The binder covers a patch of β-strands and adjoining loops on a DUF306 domain-containing protein from Flavobacteriales. Small glycine, serine and threonine residues make up much of this surface, with arginine and lysine side chains among them. A 63-residue minibinder meets it with one helix and one strand. All structures and outcomes described here are predictions, with no binding measurements behind them.

Target sequence: MKKIMTFSTLILIIAFSSCNGIKEASKKTTTQMVSGKYEIRSVEGASNLYNMFFVIDTSEKRISGKTDCNGFSGNYVVTGDEVTFLPFVSTKMYCEEHVMKVENSIFKAFNNTKKFTYDDNMLTLINEDGTISLKAYKVITEDK

Starting binder: NDDDDGILYIDVFVEVPYDGDDDDEYDRFIFKLLGPLVDFQQFLIENLGYKQVFIEVYPKKIN

The predicted pose of the binder on its target:
């Protein structure tokens, strides 16, 4: 039983058809999301956070995390220094009121984020208007 | 309110098999559940035309 090799051939045109829509901005900077676990240090309107973290998995473009009450997960899309966090799937337990208020601020911060920066193990999420929505520090596993 | 037609809300009720004493084990169970739900959410948007899908999970201890 042999395969019949009848693939055609169309070939050469594709090379330019989409490559120059505007310019080849494909090669941008090194602004990239960095896989790892992050501890949330501040969120718009709230500080003094602990026990709240998320994990970024760049191979799957997924974020998974935990507030002081609920867990959440979702996909994200990155283009250059822009990031959009798609709606999270989360648990909906009820905890103390101020915990829930902080959680809501965290989910809102992800939802409103339009850009990010990463510098020296700190991920900063930025709103459309340029204000900071959330800051998180990457947990550094032991190196010697 | 409104006419966000194309917005789907899904509530998932799940019983967790432990009393919540082991934070790490609970978290791993929850994350194992959330991942496939994220995939399902995306499937609904891409294949069924919803503009947004919100999935909320309500865990409950087994008595």
């Amino acid at each position: 039983m042999k395969k019949i090799m009848t693939f055609s051939t169309l070939i050469l045109i594709i090379a330019f058809s989409s490559c120059n829509g505007i310019k080849e901005a494909s090669k941008k900077t090194t602004t990239q999301m960095v896989s790892g676990k992050y501890e949330i240090r501040s969120v718009e309107g709230a500080s003094n956070l602990y026990n709240m973290f998320f994990v970024i998995d760049t191979s799957e473009k997924r974020i998974s995390g935990k507030t002081d009450c609920n867990g959440f997960s979702g996909n994200y899309v990155v283009t250059g220094d822009e990031v959009t966090f798609l709606p999270f799937v989360s648990t909906k337990m009820y905890c103390e009121e101020h915990v829930m208020k902080v959680e809501n601020s965290i989910f809102k911060a992800f939802n409103n984020t339009k850009k990010f920066t990463y510098d020296d193990n700190m991920l900063t999420l930025i709103n459309e208007d340029g204000t900071i929505s959330l800051k998180a520090y990457k947990v550094i596993t032991e190196d010697k | 309110n409104d006419d966000d037609d194309g917005i789907l809300y899904i509530d998932v009720f799940v019983e967790v098999p432990y009393d919540g004493d082991d934070d790490d084990e609970y978290d791993r169970f929850i994350f194992k559940l959330l991942g496939p739900l994220v995939d399902f959410q995306q499937f609904l948007i891409e294949n069924l035309g919803y503009k947004q899908v919100f999935i909320e999970v309500y865990p409950k201890k087994i008595n």

Every change is made in the binder, and each mutant is built on the running best and compared with it.

## Mutant 1

Changing valine 53 to alanine, valine 57 to threonine and proline 59 to lysine is predicted to be strongly deleterious. In the starting binder's strand, Val53 grazes target Pro87, Val57 forms backbone hydrogen bonds with target Ser90 and Lys92, and Val57 and Pro59 both rest on target Thr91. The mutant has no reliable pose. Lost nonpolar packing is a plausible cause, but no single change can be blamed.

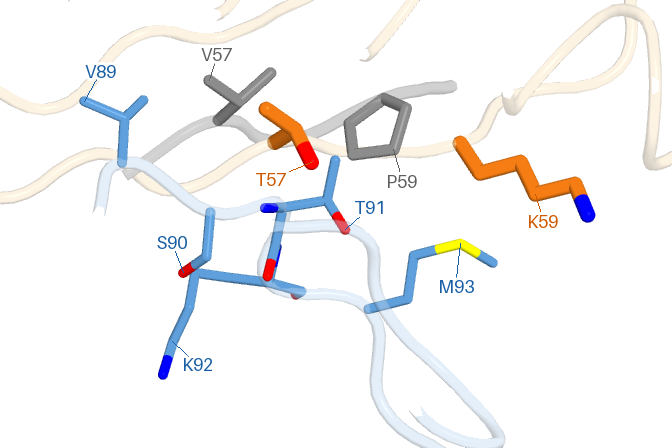
Valine 57 to threonine and proline 59 to lysine, overlaid on the earlier pose near target Val89 to Met93, with old side chains gray, new ones orange and target residues blue. Only one of the repeated predictions is pictured each time, with dashes for its possible hydrogen bonds; only those that persist from model to model count as bonds in the text.

## Mutant 2

With isoleucine 30 to threonine, aspartate 39 to lysine and glutamine 41 to leucine, the binder is far less likely to bind, by the model. These helix residues originally pack on target Thr91, pair with target Arg62 and hydrogen-bond to the backbone of target Pro87, respectively. The changes alter all three chemistries at once, and no dependable pose emerges.

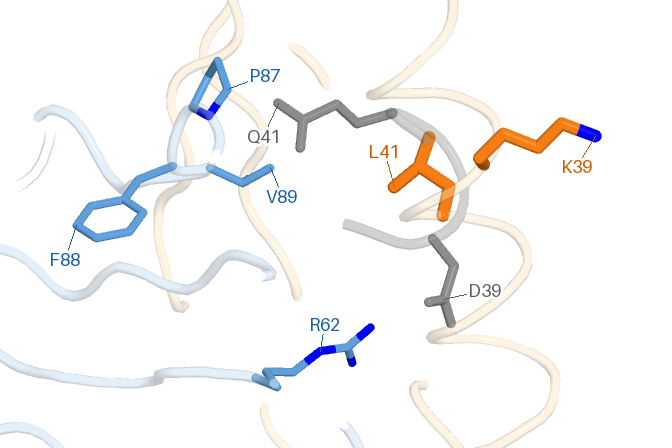
Aspartate 39 to lysine and glutamine 41 to leucine, overlaid on the earlier pose near target Arg62 and Pro87.

## Mutant 3

Tyrosine 26 to isoleucine, in the helix, is predicted to be neutral. The tyrosine only brushes target Met93 and the isoleucine makes no lasting contact, so this marginal interaction seems dispensable.

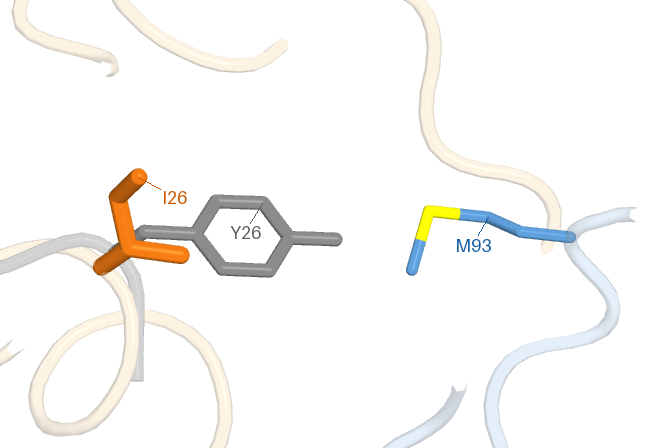
Tyrosine 26 to isoleucine beside target Met93.

## Mutant 4

Together, glycine 35 to serine, aspartate 39 to lysine and glutamine 52 to glutamate are predicted to be harmless. In the helix, Ser35 hydrogen-bonds to target Arg62, as the glycine backbone did, while Lys39 exchanges a salt bridge for faint contact with target Glu60 and Arg62. In the strand, position 52 loses a slight touch on target Pro87.

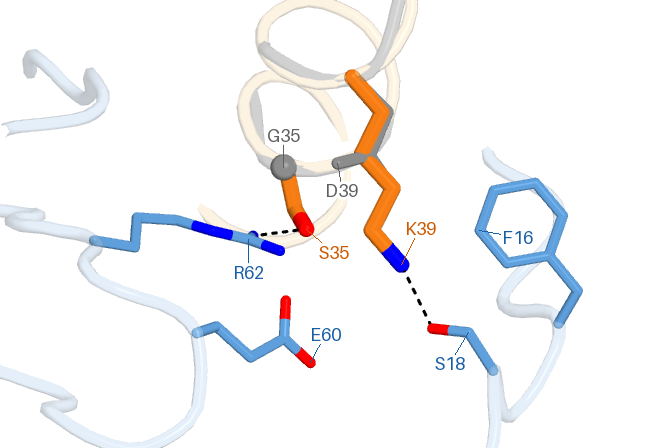
Aspartate 39 to lysine and glycine 35 to serine near target Glu60 and Arg62, with the old binder overlaid on the new pose.

## Mutant 5

The modelled interface holds level with valine 38 to leucine, glutamine 52 to serine and glutamate 56 to tryptophan. Leu38 covers the same target residues as valine: Arg62, Ser73, Gly74, Asn75 and Val89. Trp56 lies against target Lys92 as glutamate did, and Ser52 makes no stable contact. Binder Leu34 loses target Ser73 and binder Gly35 its bond to target Arg62, so the added bulk brings no evident gain.

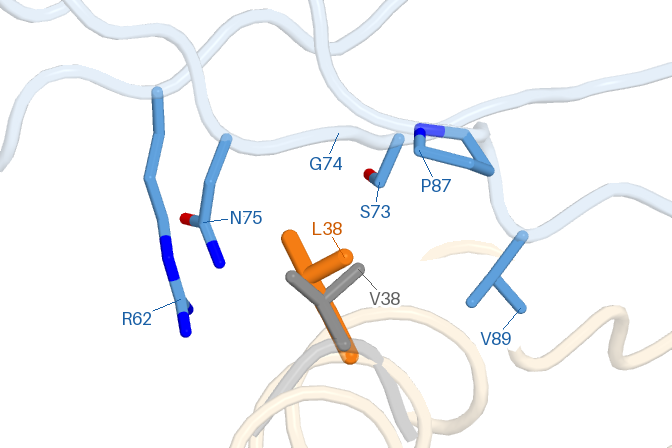
Valine 38 to leucine among target Arg62, Ser73, Gly74, Asn75 and Val89.

## Mutant 6

Aspartate 39 to lysine alone is predicted to be neutral. It replaces the salt bridge to target Arg62 with two nearby positive charges, which the flexible side chains may be able to accommodate. The bridge thus appears optional, and the loss in mutant 2 probably involves position 30 or 41.

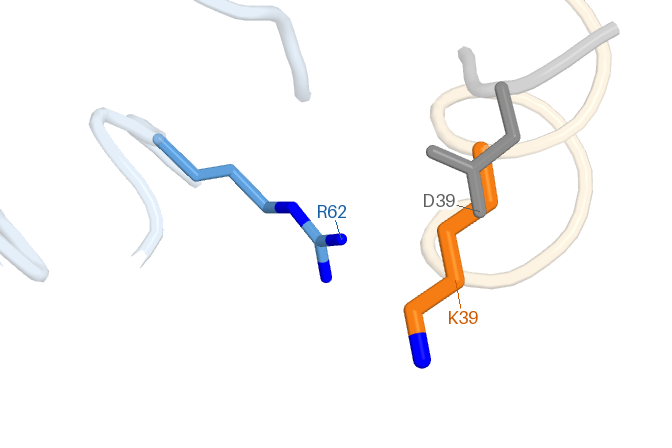
Aspartate 39 to lysine beside target Arg62.

## Mutant 7

Aspartate 27 to tyrosine, leucine 34 to histidine and aspartate 39 to tryptophan, all in the helix, are together predicted to be very harmful. Asp27 originally lies against target Lys66, Asp39 pairs with target Arg62, and Leu34 covers target Gly71, Phe72, Ser73 and Val89. The model cannot place the mutant with confidence. A polar histidine may suit this close-packed site poorly, though either large aromatic could also contribute.

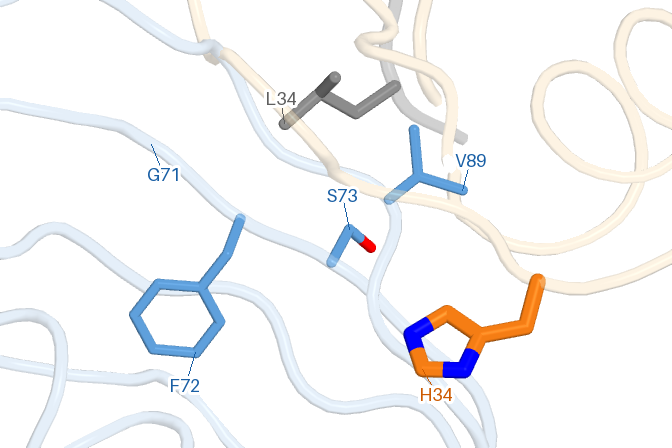
Leucine 34 to histidine, overlaid on the earlier pose near target Gly71, Phe72, Ser73 and Val89.

## Mutant 8

The modelled interface deteriorates sharply with tyrosine 26 to phenylalanine, phenylalanine 31 to tyrosine and valine 57 to phenylalanine. Phe26 makes no steady contact, and position 31 moves from target Ser64 and Gly65 to Lys66 and Gly71. Phe57 retains its backbone bonds and packing, but binder Ile30 loses target Thr91 and binder Gly35 its bond to target Arg62. Extra bulk at 31 or 57 may unseat the helix.

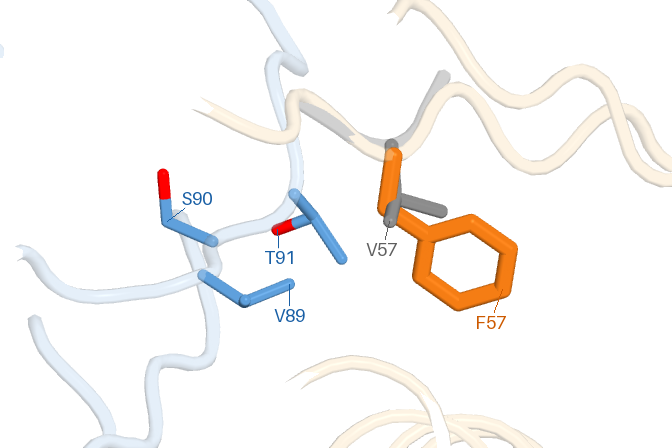
Valine 57 to phenylalanine beside target Val89, Ser90 and Thr91.

## Mutant 9

Phenylalanine 31 to leucine, glutamine 52 to histidine and glutamate 56 to arginine leave the binder about as likely to bind, by the model. Leu31 keeps target Gly65 but loses Ser64, suggesting that a ring is unnecessary here. His52 has no persistent contact, and Arg56 still packs on target Lys92 despite the reversed charge.

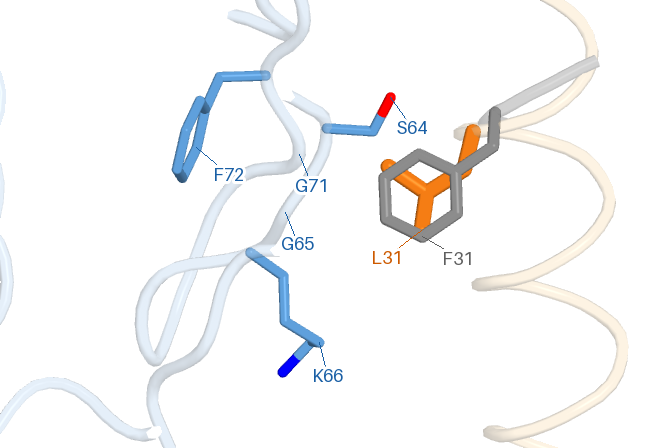
Phenylalanine 31 to leucine near target Ser64, Gly65 and Lys66.

## Mutant 10

Combining glycine 20 to proline, aspartate 23 to glutamate and phenylalanine 31 to methionine is predicted to be beneficial, and this mutant becomes the running best. Loop position 20 and helix position 23 have no steady target contact before or after, and Met31 covers target Ser64 and Gly65 as phenylalanine did. The contacts do not explain the gain. Methionine may mould better to these small residues, or the other changes may steady the binder.

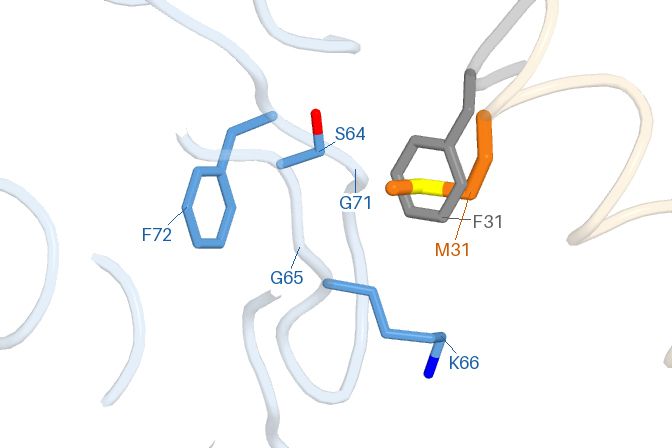
Phenylalanine 31 to methionine near target Ser64, Gly65 and Lys66.

## Mutant 11

Asparagine 47 to glutamate is predicted to be harmless. Neither side chain at this helix position engages the target, which probably explains why the added charge matters little.

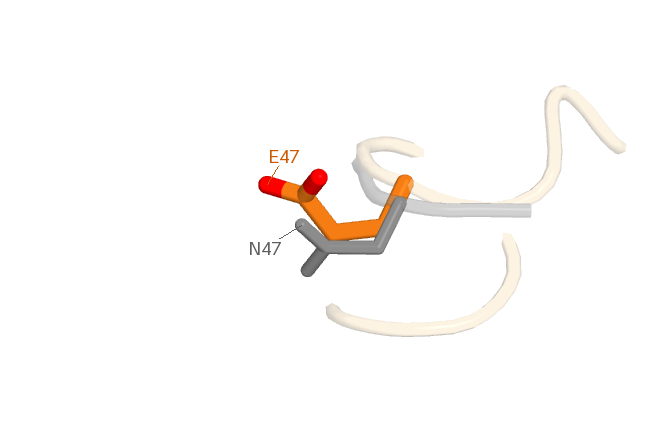
Asparagine 47 to glutamate, with no target residue close enough to be drawn.

## Mutant 12

The modelled interface improves with proline 36 to alanine, which is carried forward in the running best. Neither residue makes steady contact with the target. However, binder Asp27 now forms a salt bridge with target Lys66, and binder Leu34 gains target Ser90 while releasing Ser73. Proline lacks the amide hydrogen needed for helical hydrogen bonding, so alanine probably lets the helix sit more regularly on the target.

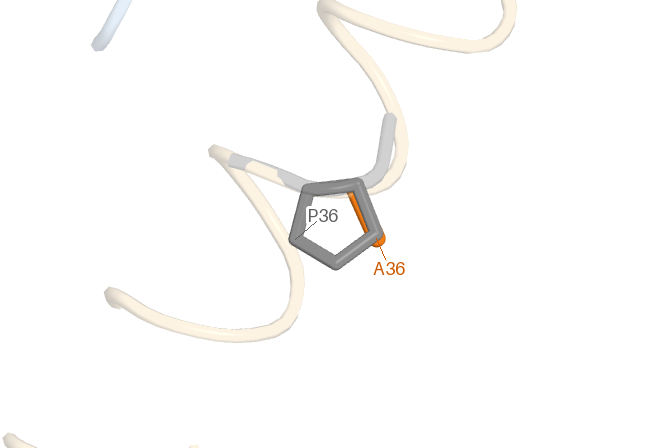
Proline 36 to alanine, with no target residue near enough to be shown.

## Mutant 13

Valine 57 to glutamine is predicted to be deleterious. The backbone bonds survive, as does packing on target Thr91, but the valine's packing on target Ser90 is lost. The pose shifts, taking binder Pro59 off target Met93, and a new salt bridge between binder Glu56 and target Lys92 does not compensate. A long polar side chain seems to fit this strand position poorly.

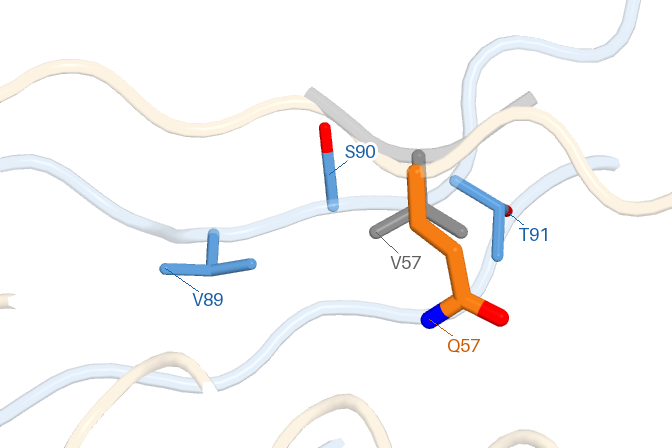
Valine 57 to glutamine beside target Val89, Ser90 and Thr91.

## Mutant 14

With leucine 34 to methionine, aspartate 39 to threonine and phenylalanine 54 to tryptophan, binding is much less likely, by the model. Met34 and Trp54 keep their predecessors' partners, including target Val89 and Pro87 respectively, while Thr39 replaces the salt bridge to target Arg62 with a hydrogen bond. Such similar contacts leave the large loss unexplained.

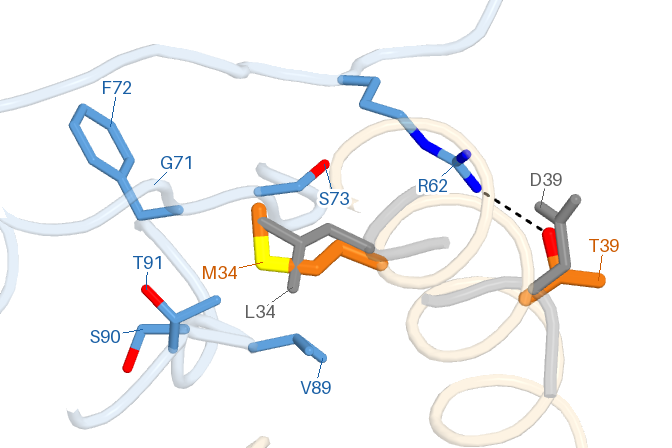
Leucine 34 to methionine and aspartate 39 to threonine near target Arg62, Gly71, Phe72 and Val89.

## Mutant 15

Valine 57 to serine is predicted to be harmful. Like glutamine, serine keeps the backbone bonds and the contact with target Thr91 but no longer packs on target Ser90. Since short and long polar residues both do worse, valine's compact, nonpolar, strand-favoring side chain is probably what counts.

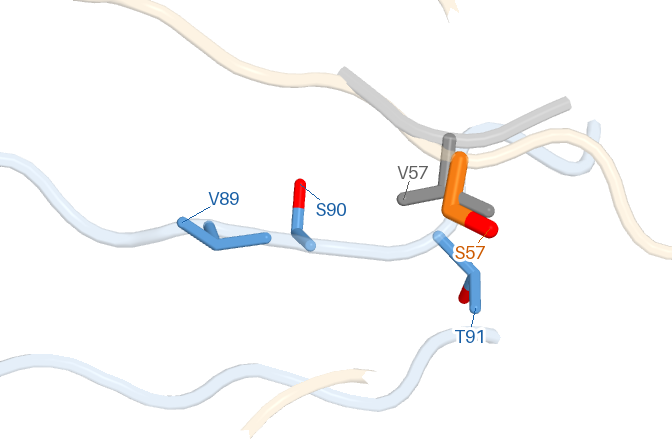
Valine 57 to serine beside target Val89, Ser90 and Thr91.

## Mutant 16

Valine 38 to threonine is predicted to be neutral. The similarly shaped threonine still packs on target Arg62 and Gly74, and it loses target Val89 but hydrogen-bonds to target Ser73, which may balance the loss. Binder Asp39 also comes near the like-charged target Glu60.

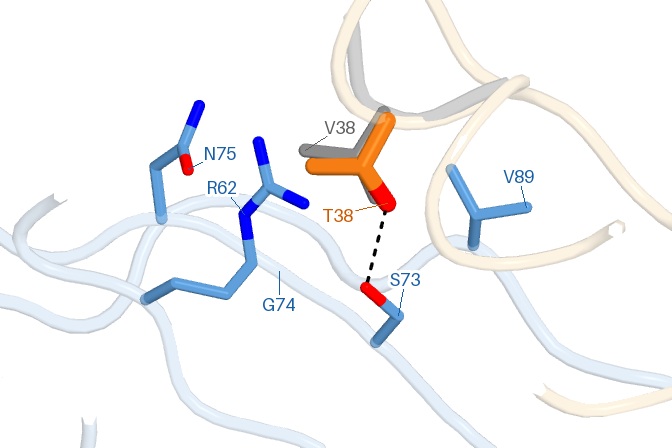
Valine 38 to threonine among target Arg62, Ser73, Gly74 and Val89.

## The resulting design

The best design overall is mutant 12, which carries glycine 20 to proline, aspartate 23 to glutamate, phenylalanine 31 to methionine and proline 36 to alanine. Its interface is modelled with confidence, and it is predicted to be far more likely to bind than the starting design.

Final binder: NDDDDGILYIDVFVEVPYDPDDEDEYDRFIMKLLGALVDFQQFLIENLGYKQVFIEVYPKKIN

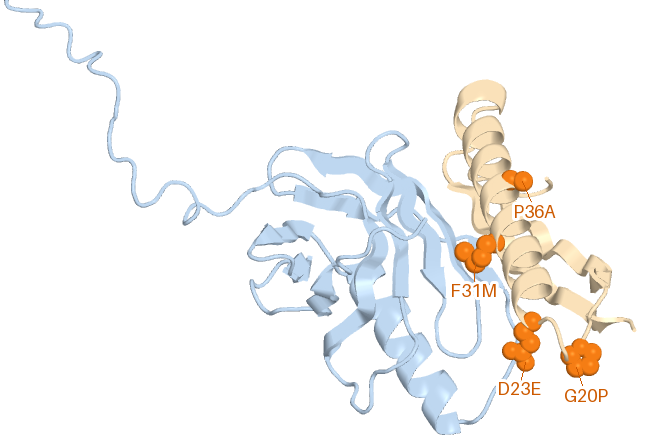
The whole final complex, with the target pale blue, the binder pale orange and the side chains that differ from the start as orange spheres.

The predictions favor a binder strand that pairs with the backbone of target Ser90 and Lys92, with a compact nonpolar valine at 57. Binder Phe54, Ile55 and Pro59 extend the packing from target Pro87 to Met93. Alongside, they favor a helix free of proline at 36, with methionine or a similar nonpolar residue at 31 over target Ser64 and Gly65, and leucine at 34 over target Gly71, Phe72 and Val89. Binder position 38 accepts valine, leucine or threonine.

Binder Asp27, Asp39, Gln41 and Gln42 supply polar contacts to target Lys66, Arg62, Pro87 and Asn75, although the charge at 39 appears dispensable. Binder positions 26, 47, 52 and 56 tolerate variation. The predictions argue most directly against polar residues at 57 and proline at 36. Replacing Ile30, Leu34, Gln41, Phe54 or Pro59, or adding aromatic bulk at 31 or 57, also warrants caution, though that evidence comes only from combined changes.